The target is TsaE, a tRNA threonylcarbamoyladenosine biosynthesis protein from Rhodobacterales. Its binding site spans exposed loops, neighboring strands and a helical stretch, mixing hydrophobic side chains with many acidic ones.

Target sequence: MCSRSVSLTLSSSDETASLARHIAPLLTAGDVLLLDGPIGAGKSFFARTLILDLLPVPEDIPSPTFTLVQIYDAPDFEIWHCDLYRLSTPYEVQELGIEDAFQDAVCLIEWPDRLGDLTPPDALTLALSLTDMPGERNAVITATDPKWFPLLESLDV

The starting design is an 86-residue helical minibinder: MSYEEMRREFLRLLRRVAKHAKKKDEEKFAKHFAFQAAFFAKSEEGKEIVKEIFEEYGVEFDEDFDPEEIKKKAYEGLKDLVKEIE

Predicted starting complex, target first:
Amino acid sequence: MCSRSVSLTLSSSDETASLARHIAPLLTAGDVLLLDGPIGAGKSFFARTLILDLLPVPEDIPSPTFTLVQIYDAPDFEIWHCDLYRLSTPYEVQELGIEDAFQDAVCLIEWPDRLGDLTPPDALTLALSLTDMPGERNAVITATDPKWFPLLESLDV
Amino acid sequence: MSYEEMRREFLRLLRRVAKHAKKKDEEKFAKHFAFQAAFFAKSEEGKEIVKEIFEEYGVEFDEDFDPEEIKKKAYEGLKDLVKEIE
Repeated sequence: MCSRSVSLTLSSSDETASLARHIAPLLTAGDVLLLDGPIGAGKSFFARTLILDLLPVPEDIPSPTFTLVQIYDAPDFEIWHCDLYRLSTPYEVQELGIEDAFQDAVCLIEWPDRLGDLTPPDALTLALSLTDMPGERNAVITATDPKWFPLLESLDV
Repeated sequence: MSYEEMRREFLRLLRRVAKHAKKKDEEKFAKHFAFQAAFFAKSEEGKEIVKEIFEEYGVEFDEDFDPEEIKKKAYEGLKDLVKEIE
């Protein structure tokens, strides 16, 4: 089955937040979001907004840059927010144990190229990039697993 | 990131691991925590933070400890640390 993609222009951080809030209620245990893009593209802002939307009571959403993983309890599943930027080998990724979460939790993975062969084939990829316009981002959302196609159709147009 | 921000982040990690270990597989979360603590302690600031926090809960380190000692002690001691945090 071929991959499918939808491209969006996000005019401001408010639109990045709206995308996060659109996706959040569709997530269930076993869903993995790969958050790709350069520093400053809005990956952490997207993740923080999505987590806050799923939590019944707001809490601090710290960057997992130094701890590598932060875990939150949503009503029906755990949320694993992971930042793999500082990892340098596949063995470090395995020791972190995030593949245990791929089946049982919602995972938000920043810097996902560090997963290598551990990358779930049924993940959704959100690639954020900057444009020439201040505050603007492009978002390309890609999936090969049909479970994501209703989401992609809902974002098209 | 300041020393106090790093310390807060490590405490938050420890408290969340303890919460999950009580609810779920203690062995699995002990392994994850051991790696994260050792990785956090690769910096001098992180090393001192881990030492300070673990010593508050009665975990002692040799004068010249390294991240592998942290990994071992975090793995072996999570059950006791979980009780004392909550």

All structures and outcomes here are computed, with a structure prediction model judging each interface in place of an assay. Every swap is in the binder, and each variant is compared with the baseline, the best design so far.

We begin with Arg12Val/Gln36Lys, whose predicted effect is strongly negative. In the starting binder, Arg12 on the first helix rests against target Pro62, while Gln36 on the second hydrogen-bonds to the backbone of target Thr67 and touches Leu96. The variant cannot be placed reliably on the target, so its contacts are unknown, and neither swap can be blamed alone.

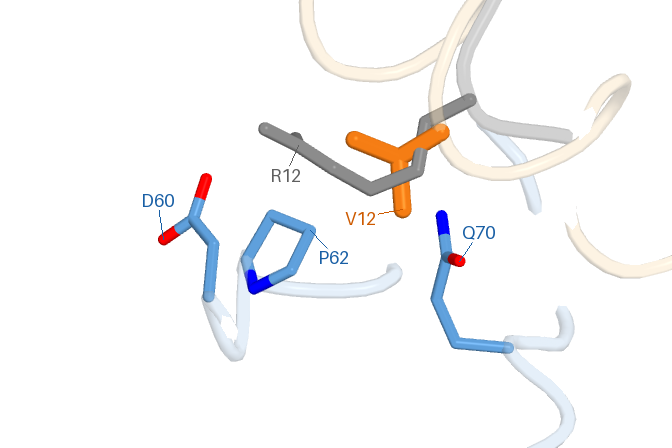
Arg12Val near target Asp60, Pro62 and Gln70, with the old side chain gray, the new one orange and target residues blue. Each close-up shows one of several predicted models, with close polar atoms joined by dashes; only those that persist from model to model count as bonds in the text.

Lys23Asp is predicted to be neutral. Neither side chain at this first-helix position holds a lasting contact, which may explain why reversing the charge matters little. Binder Lys24 gains a salt bridge to target Asp73, but the baseline stays.

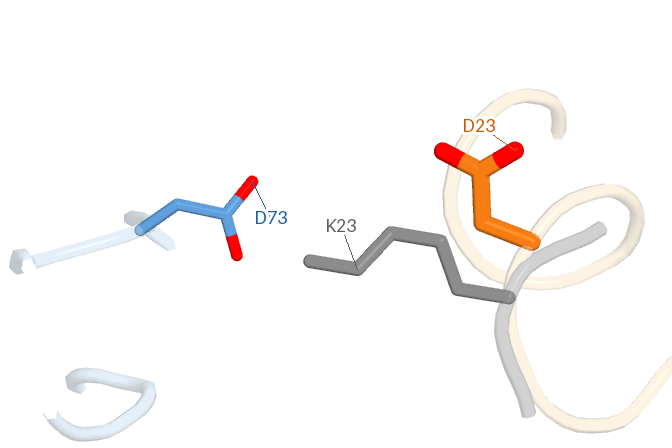
Lys23Asp beside target Asp73.

His32Tyr is disfavored by the calculation. On the binder's second helix, His32 lies against target Gly97 and hydrogen-bonds to Asp100 and the Leu96 backbone. With tyrosine, the model finds no trustworthy binding arrangement. The larger ring may fit poorly, and it cannot reproduce histidine's hydrogen-bond geometry.

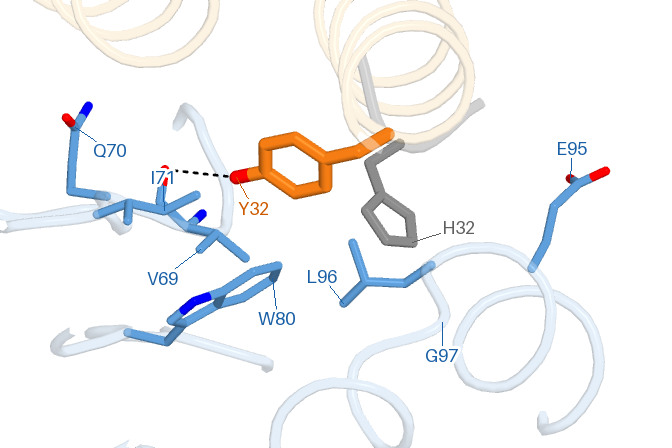
His32Tyr among target Val69, Ile71, Trp80, Leu96 and Gly97.

Glu9Ala is far superior by the score and becomes the baseline. Alanine keeps the first helix's contact with target Pro62 and adds a hydrogen bond from its backbone to target Gln70. Nearby, binder Arg8 gains a salt bridge to target Asp60, and Arg12 bonds to the target's Ile71 backbone. A small, uncharged residue probably lets the helix settle closer to this acidic surface.

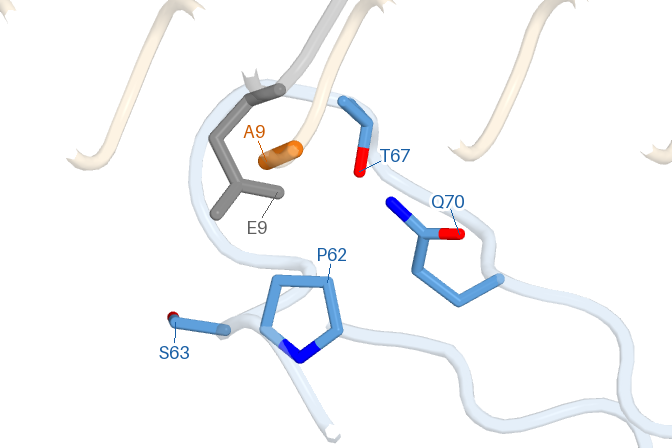
Glu9Ala with target Pro62, Ser63, Thr67 and Gln70.

Lys19Ile/Gln36Leu is expected to be a much weaker binder. Isoleucine gives up the salt bridge from binder Lys19 to target Asp73, and binder His20 loses its hydrogen bond to the same aspartate. Leu36 retains contact with target Leu96 and adds Leu68, but its side chain cannot hydrogen-bond. Lost polar chemistry may outweigh the added packing, although the two swaps cannot be separated.

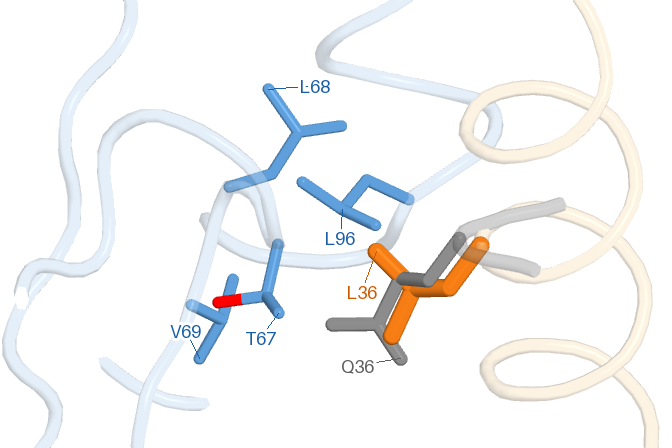
Gln36Leu with target Thr67, Leu68, Val69 and Leu96.

For Arg8Gly/Lys28Ile, the predicted effect is strongly negative. Binder Arg8 had paired with target Asp60, and binder Lys28 with target Asp100. Glycine makes no lasting contact, and isoleucine only grazes its aspartate. Losing these charge pairs is a plausible cause, and glycine may also loosen the first helix.

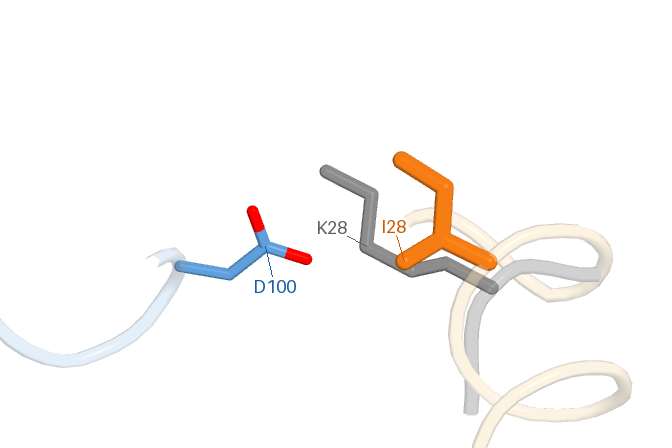
Lys28Ile beside target Asp100.

Met6Lys/Arg12Ile is predicted to be beneficial, and both swaps are carried forward. Lys6 lies against target Phe66 as methionine did. Ile12 trades arginine's polar links to target Glu59, Gln70 and Ile71 for packing on Asp60 and Pro62. Binder Arg16 now reaches the target's Asp60 backbone and Tyr72, while binder Lys23 takes over from Arg16 and Lys19 in pairing with target Asp73. The gain may come from this rearrangement, and it belongs to the pair.

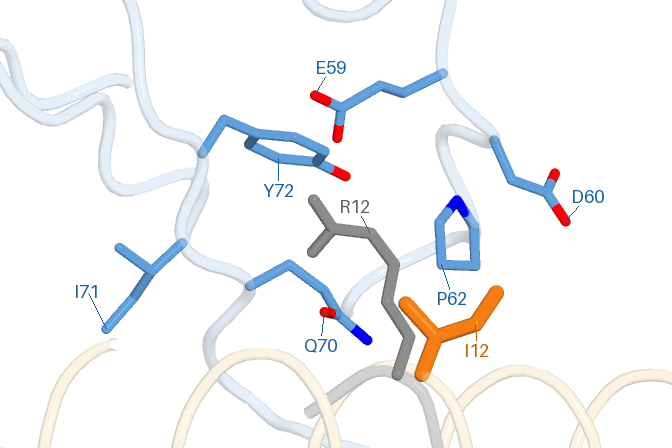
Arg12Ile with target Glu59, Asp60, Pro62, Gln70, Ile71 and Tyr72.

Leu13Ala is inferior by the score. Alanine still touches target Thr67 from the first helix, but binder His32 shifts toward target Val69 and Trp80, and binder Gln36 loses contact with target Leu96. Trimming the leucine may change how the helices sit, though the contacts offer no clear cause.

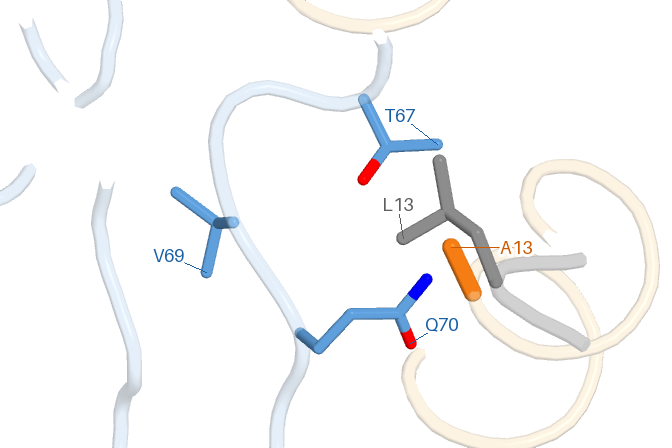
Leu13Ala near target Thr67, Val69 and Gln70.

Ala9Met is heavily disfavored by the calculation. Methionine touches target Ser63 as well as Pro62, but the backbone hydrogen bond to target Gln70 disappears. Since both glutamate and methionine fare much worse than alanine here, size is the likely common factor: a long side chain may prop the helix away from the target.

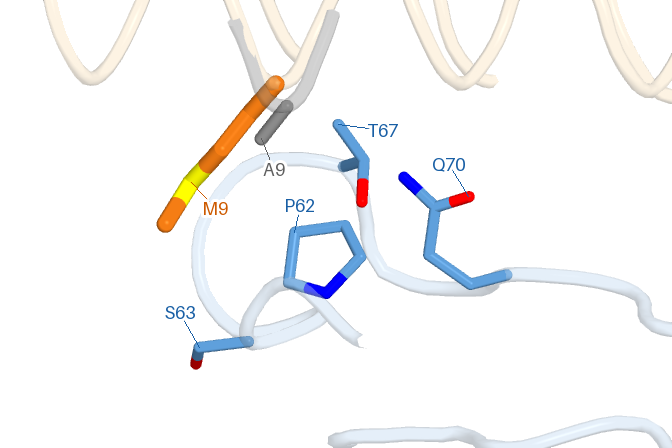
Ala9Met with target Pro62, Ser63, Thr67 and Gln70.

Phe40Glu/Lys42Tyr comes out about level by the score and is not kept. On the second helix, Glu40 preserves phenylalanine's contacts with target Phe66 and Thr67, adding a hydrogen bond to the Thr67 backbone and a salt bridge to Arg86. Binder Lys42 had only brushed target Glu92, and tyrosine finds no regular partner. The swaps could each be harmless, or they could offset one another.

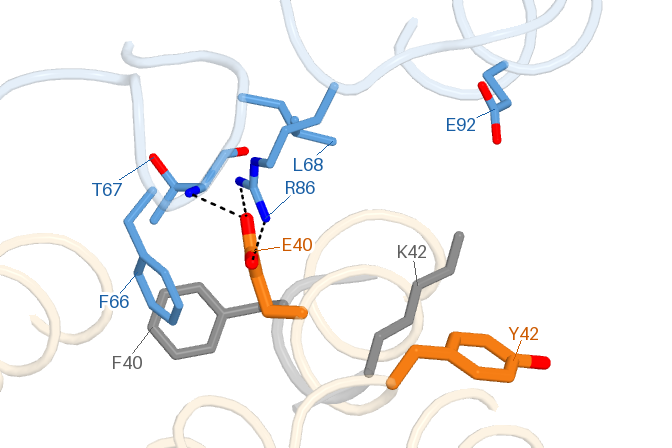
Phe40Glu/Lys42Tyr with target Phe66, Thr67, Leu68, Arg86 and Glu92.

Lys6Ser is predicted to be deleterious. Serine scarcely reaches target Phe66, which both lysine and the original methionine contact. This suggests that the position benefits from a chain long enough to lie against the ring.

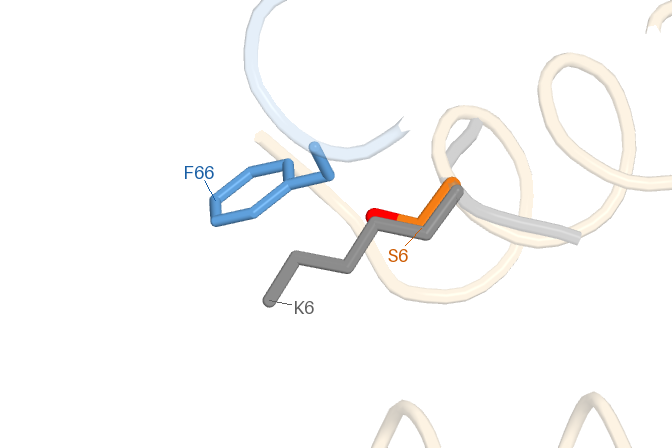
Lys6Ser beside target Phe66.

Phe40Lys is expected to be a weaker binder. Lysine still touches target Phe66 and Thr67 and hydrogen-bonds to their backbones, but binder Gln36 loses its own bond to that Thr67 backbone, and binder Met1 leaves target Phe66. Lysine may compete with Gln36, and its charge may sit poorly near target Arg86, with which glutamate could pair.

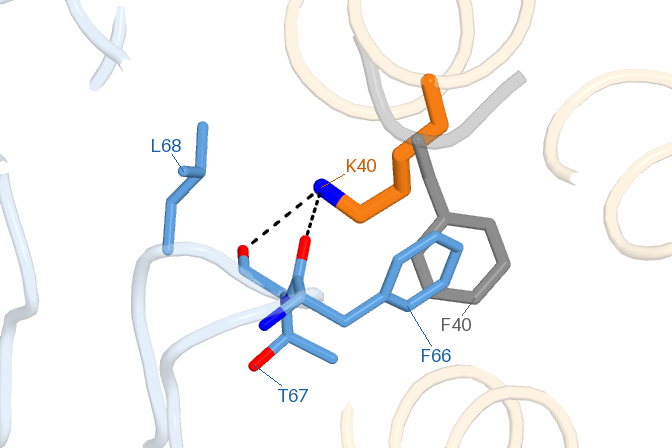
Phe40Lys with target Phe66, Thr67 and Leu68.

Leu13Ala/Phe40Val is favored by the calculation and becomes the baseline. Ala13 still touches target Thr67, while Val40 keeps target Phe66 but releases Thr67, which binder Phe10 now meets. Leu13Ala alone was unfavorable on the same baseline, so adding the valine reverses the outcome. Perhaps shrinking both side chains lets the helices repack around this target loop. Valine alone is untested.

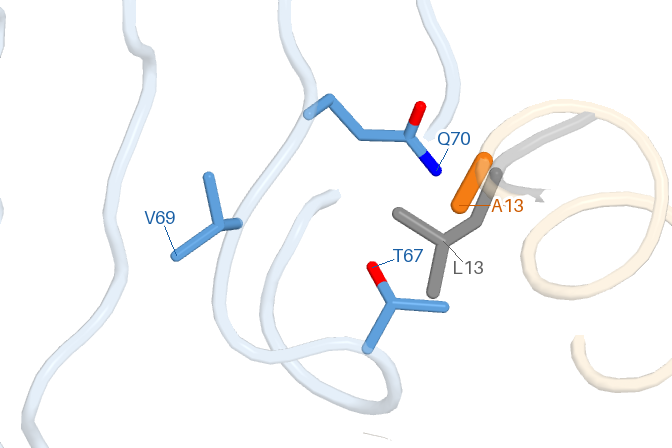
Leu13Ala near target Thr67, Val69 and Gln70.

With Phe39Arg, the predicted effect is negligible, and phenylalanine stays. Its ring extends from the second helix to target Leu68, Arg86 and Leu87. Arginine keeps Leu68 and forms a salt bridge to target Glu92, while binder Phe35 loses contact with target Glu92 and Leu96. The new charge pair appears roughly to offset the lost packing.

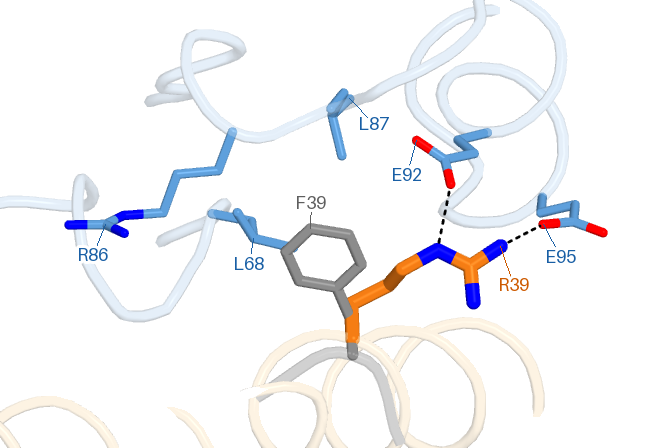
Phe39Arg with target Leu68, Arg86, Leu87, Glu92 and Glu95.

His20Leu is superior by the score and is adopted. Leucine keeps the first helix's contacts with target Ile71 and Asp73 but no longer touches Glu78, and binder Lys24 gains a salt bridge to target Asp73. A nonpolar side chain probably suits Ile71 better, enough to outweigh binder Arg16's lost hydrogen bonds to target Gln70 and Tyr72.

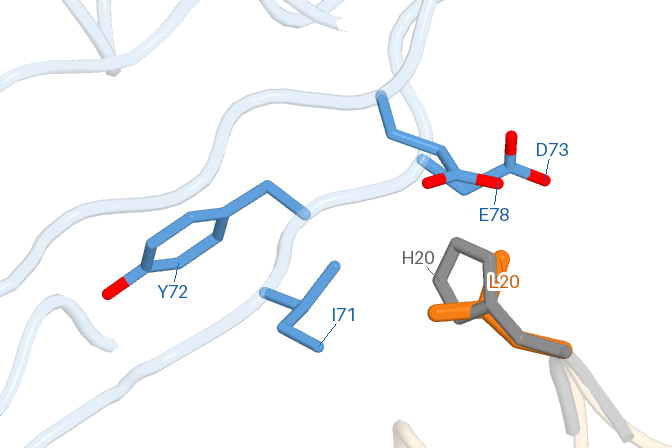
His20Leu with target Ile71, Tyr72, Asp73 and Glu78.

Met1Val is predicted to be neutral, leaving the baseline unchanged. Methionine at the binder's N-terminus touches target Ser63 and Phe66, whereas valine makes no persistent contact. These terminal contacts apparently contribute little.

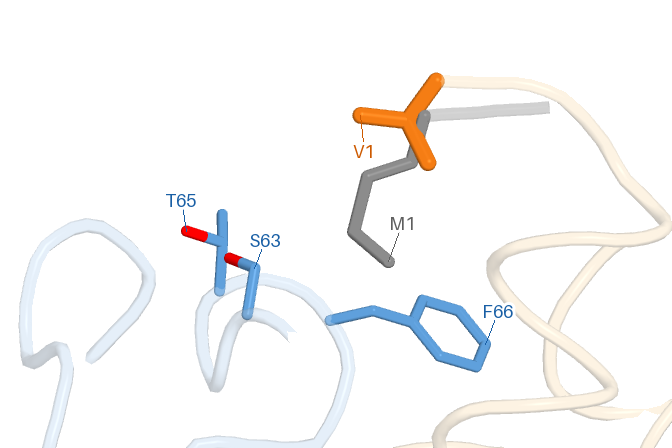
Met1Val near target Ser63, Thr65 and Phe66.

The best design overall carries Met6Lys/Glu9Ala/Arg12Ile/Leu13Ala/His20Leu/Phe40Val. It is far superior to the start by the score, and its interface is predicted with confidence.

Final sequence: MSYEEKRRAFLIALRRVAKLAKKKDEEKFAKHFAFQAAFVAKSEEGKEIVKEIFEEYGVEFDEDFDPEEIKKKAYEGLKDLVKEIE

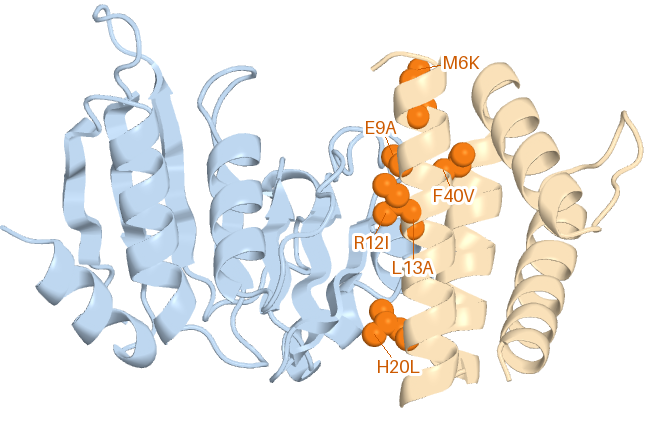
The final complex, with the target pale blue, the binder pale orange and side chains that differ from the start shown as orange spheres.

Along the binder's first helix, the predictions favor a small residue at position 9 against target Pro62, a long chain at 6 against target Phe66, and leucine at 20 against target Ile71. Isoleucine at 12 is favored in company with Lys6, and alanine at 13 only together with Val40. Around this packing, binder Arg8, Arg16, Lys23, Lys24 and Lys28 meet the target's acidic Glu59, Asp60, Asp73 and Glu78, though not every pairing is shown to matter.

On the second helix, the predictions favor keeping His32 beside the target's Leu96 backbone. They also support retaining Gln36, which bonds to the target's Thr67 and Val69 backbones, although it is only ever changed in pairs. Binder Phe35 and Phe39 cover the target's Leu68, Leu87 and Leu96, with arginine tolerated at 39. The calculations argue against a long side chain at 9, serine at 6, tyrosine at 32, lysine at 40, and stripping the charges from 8 and 28 together.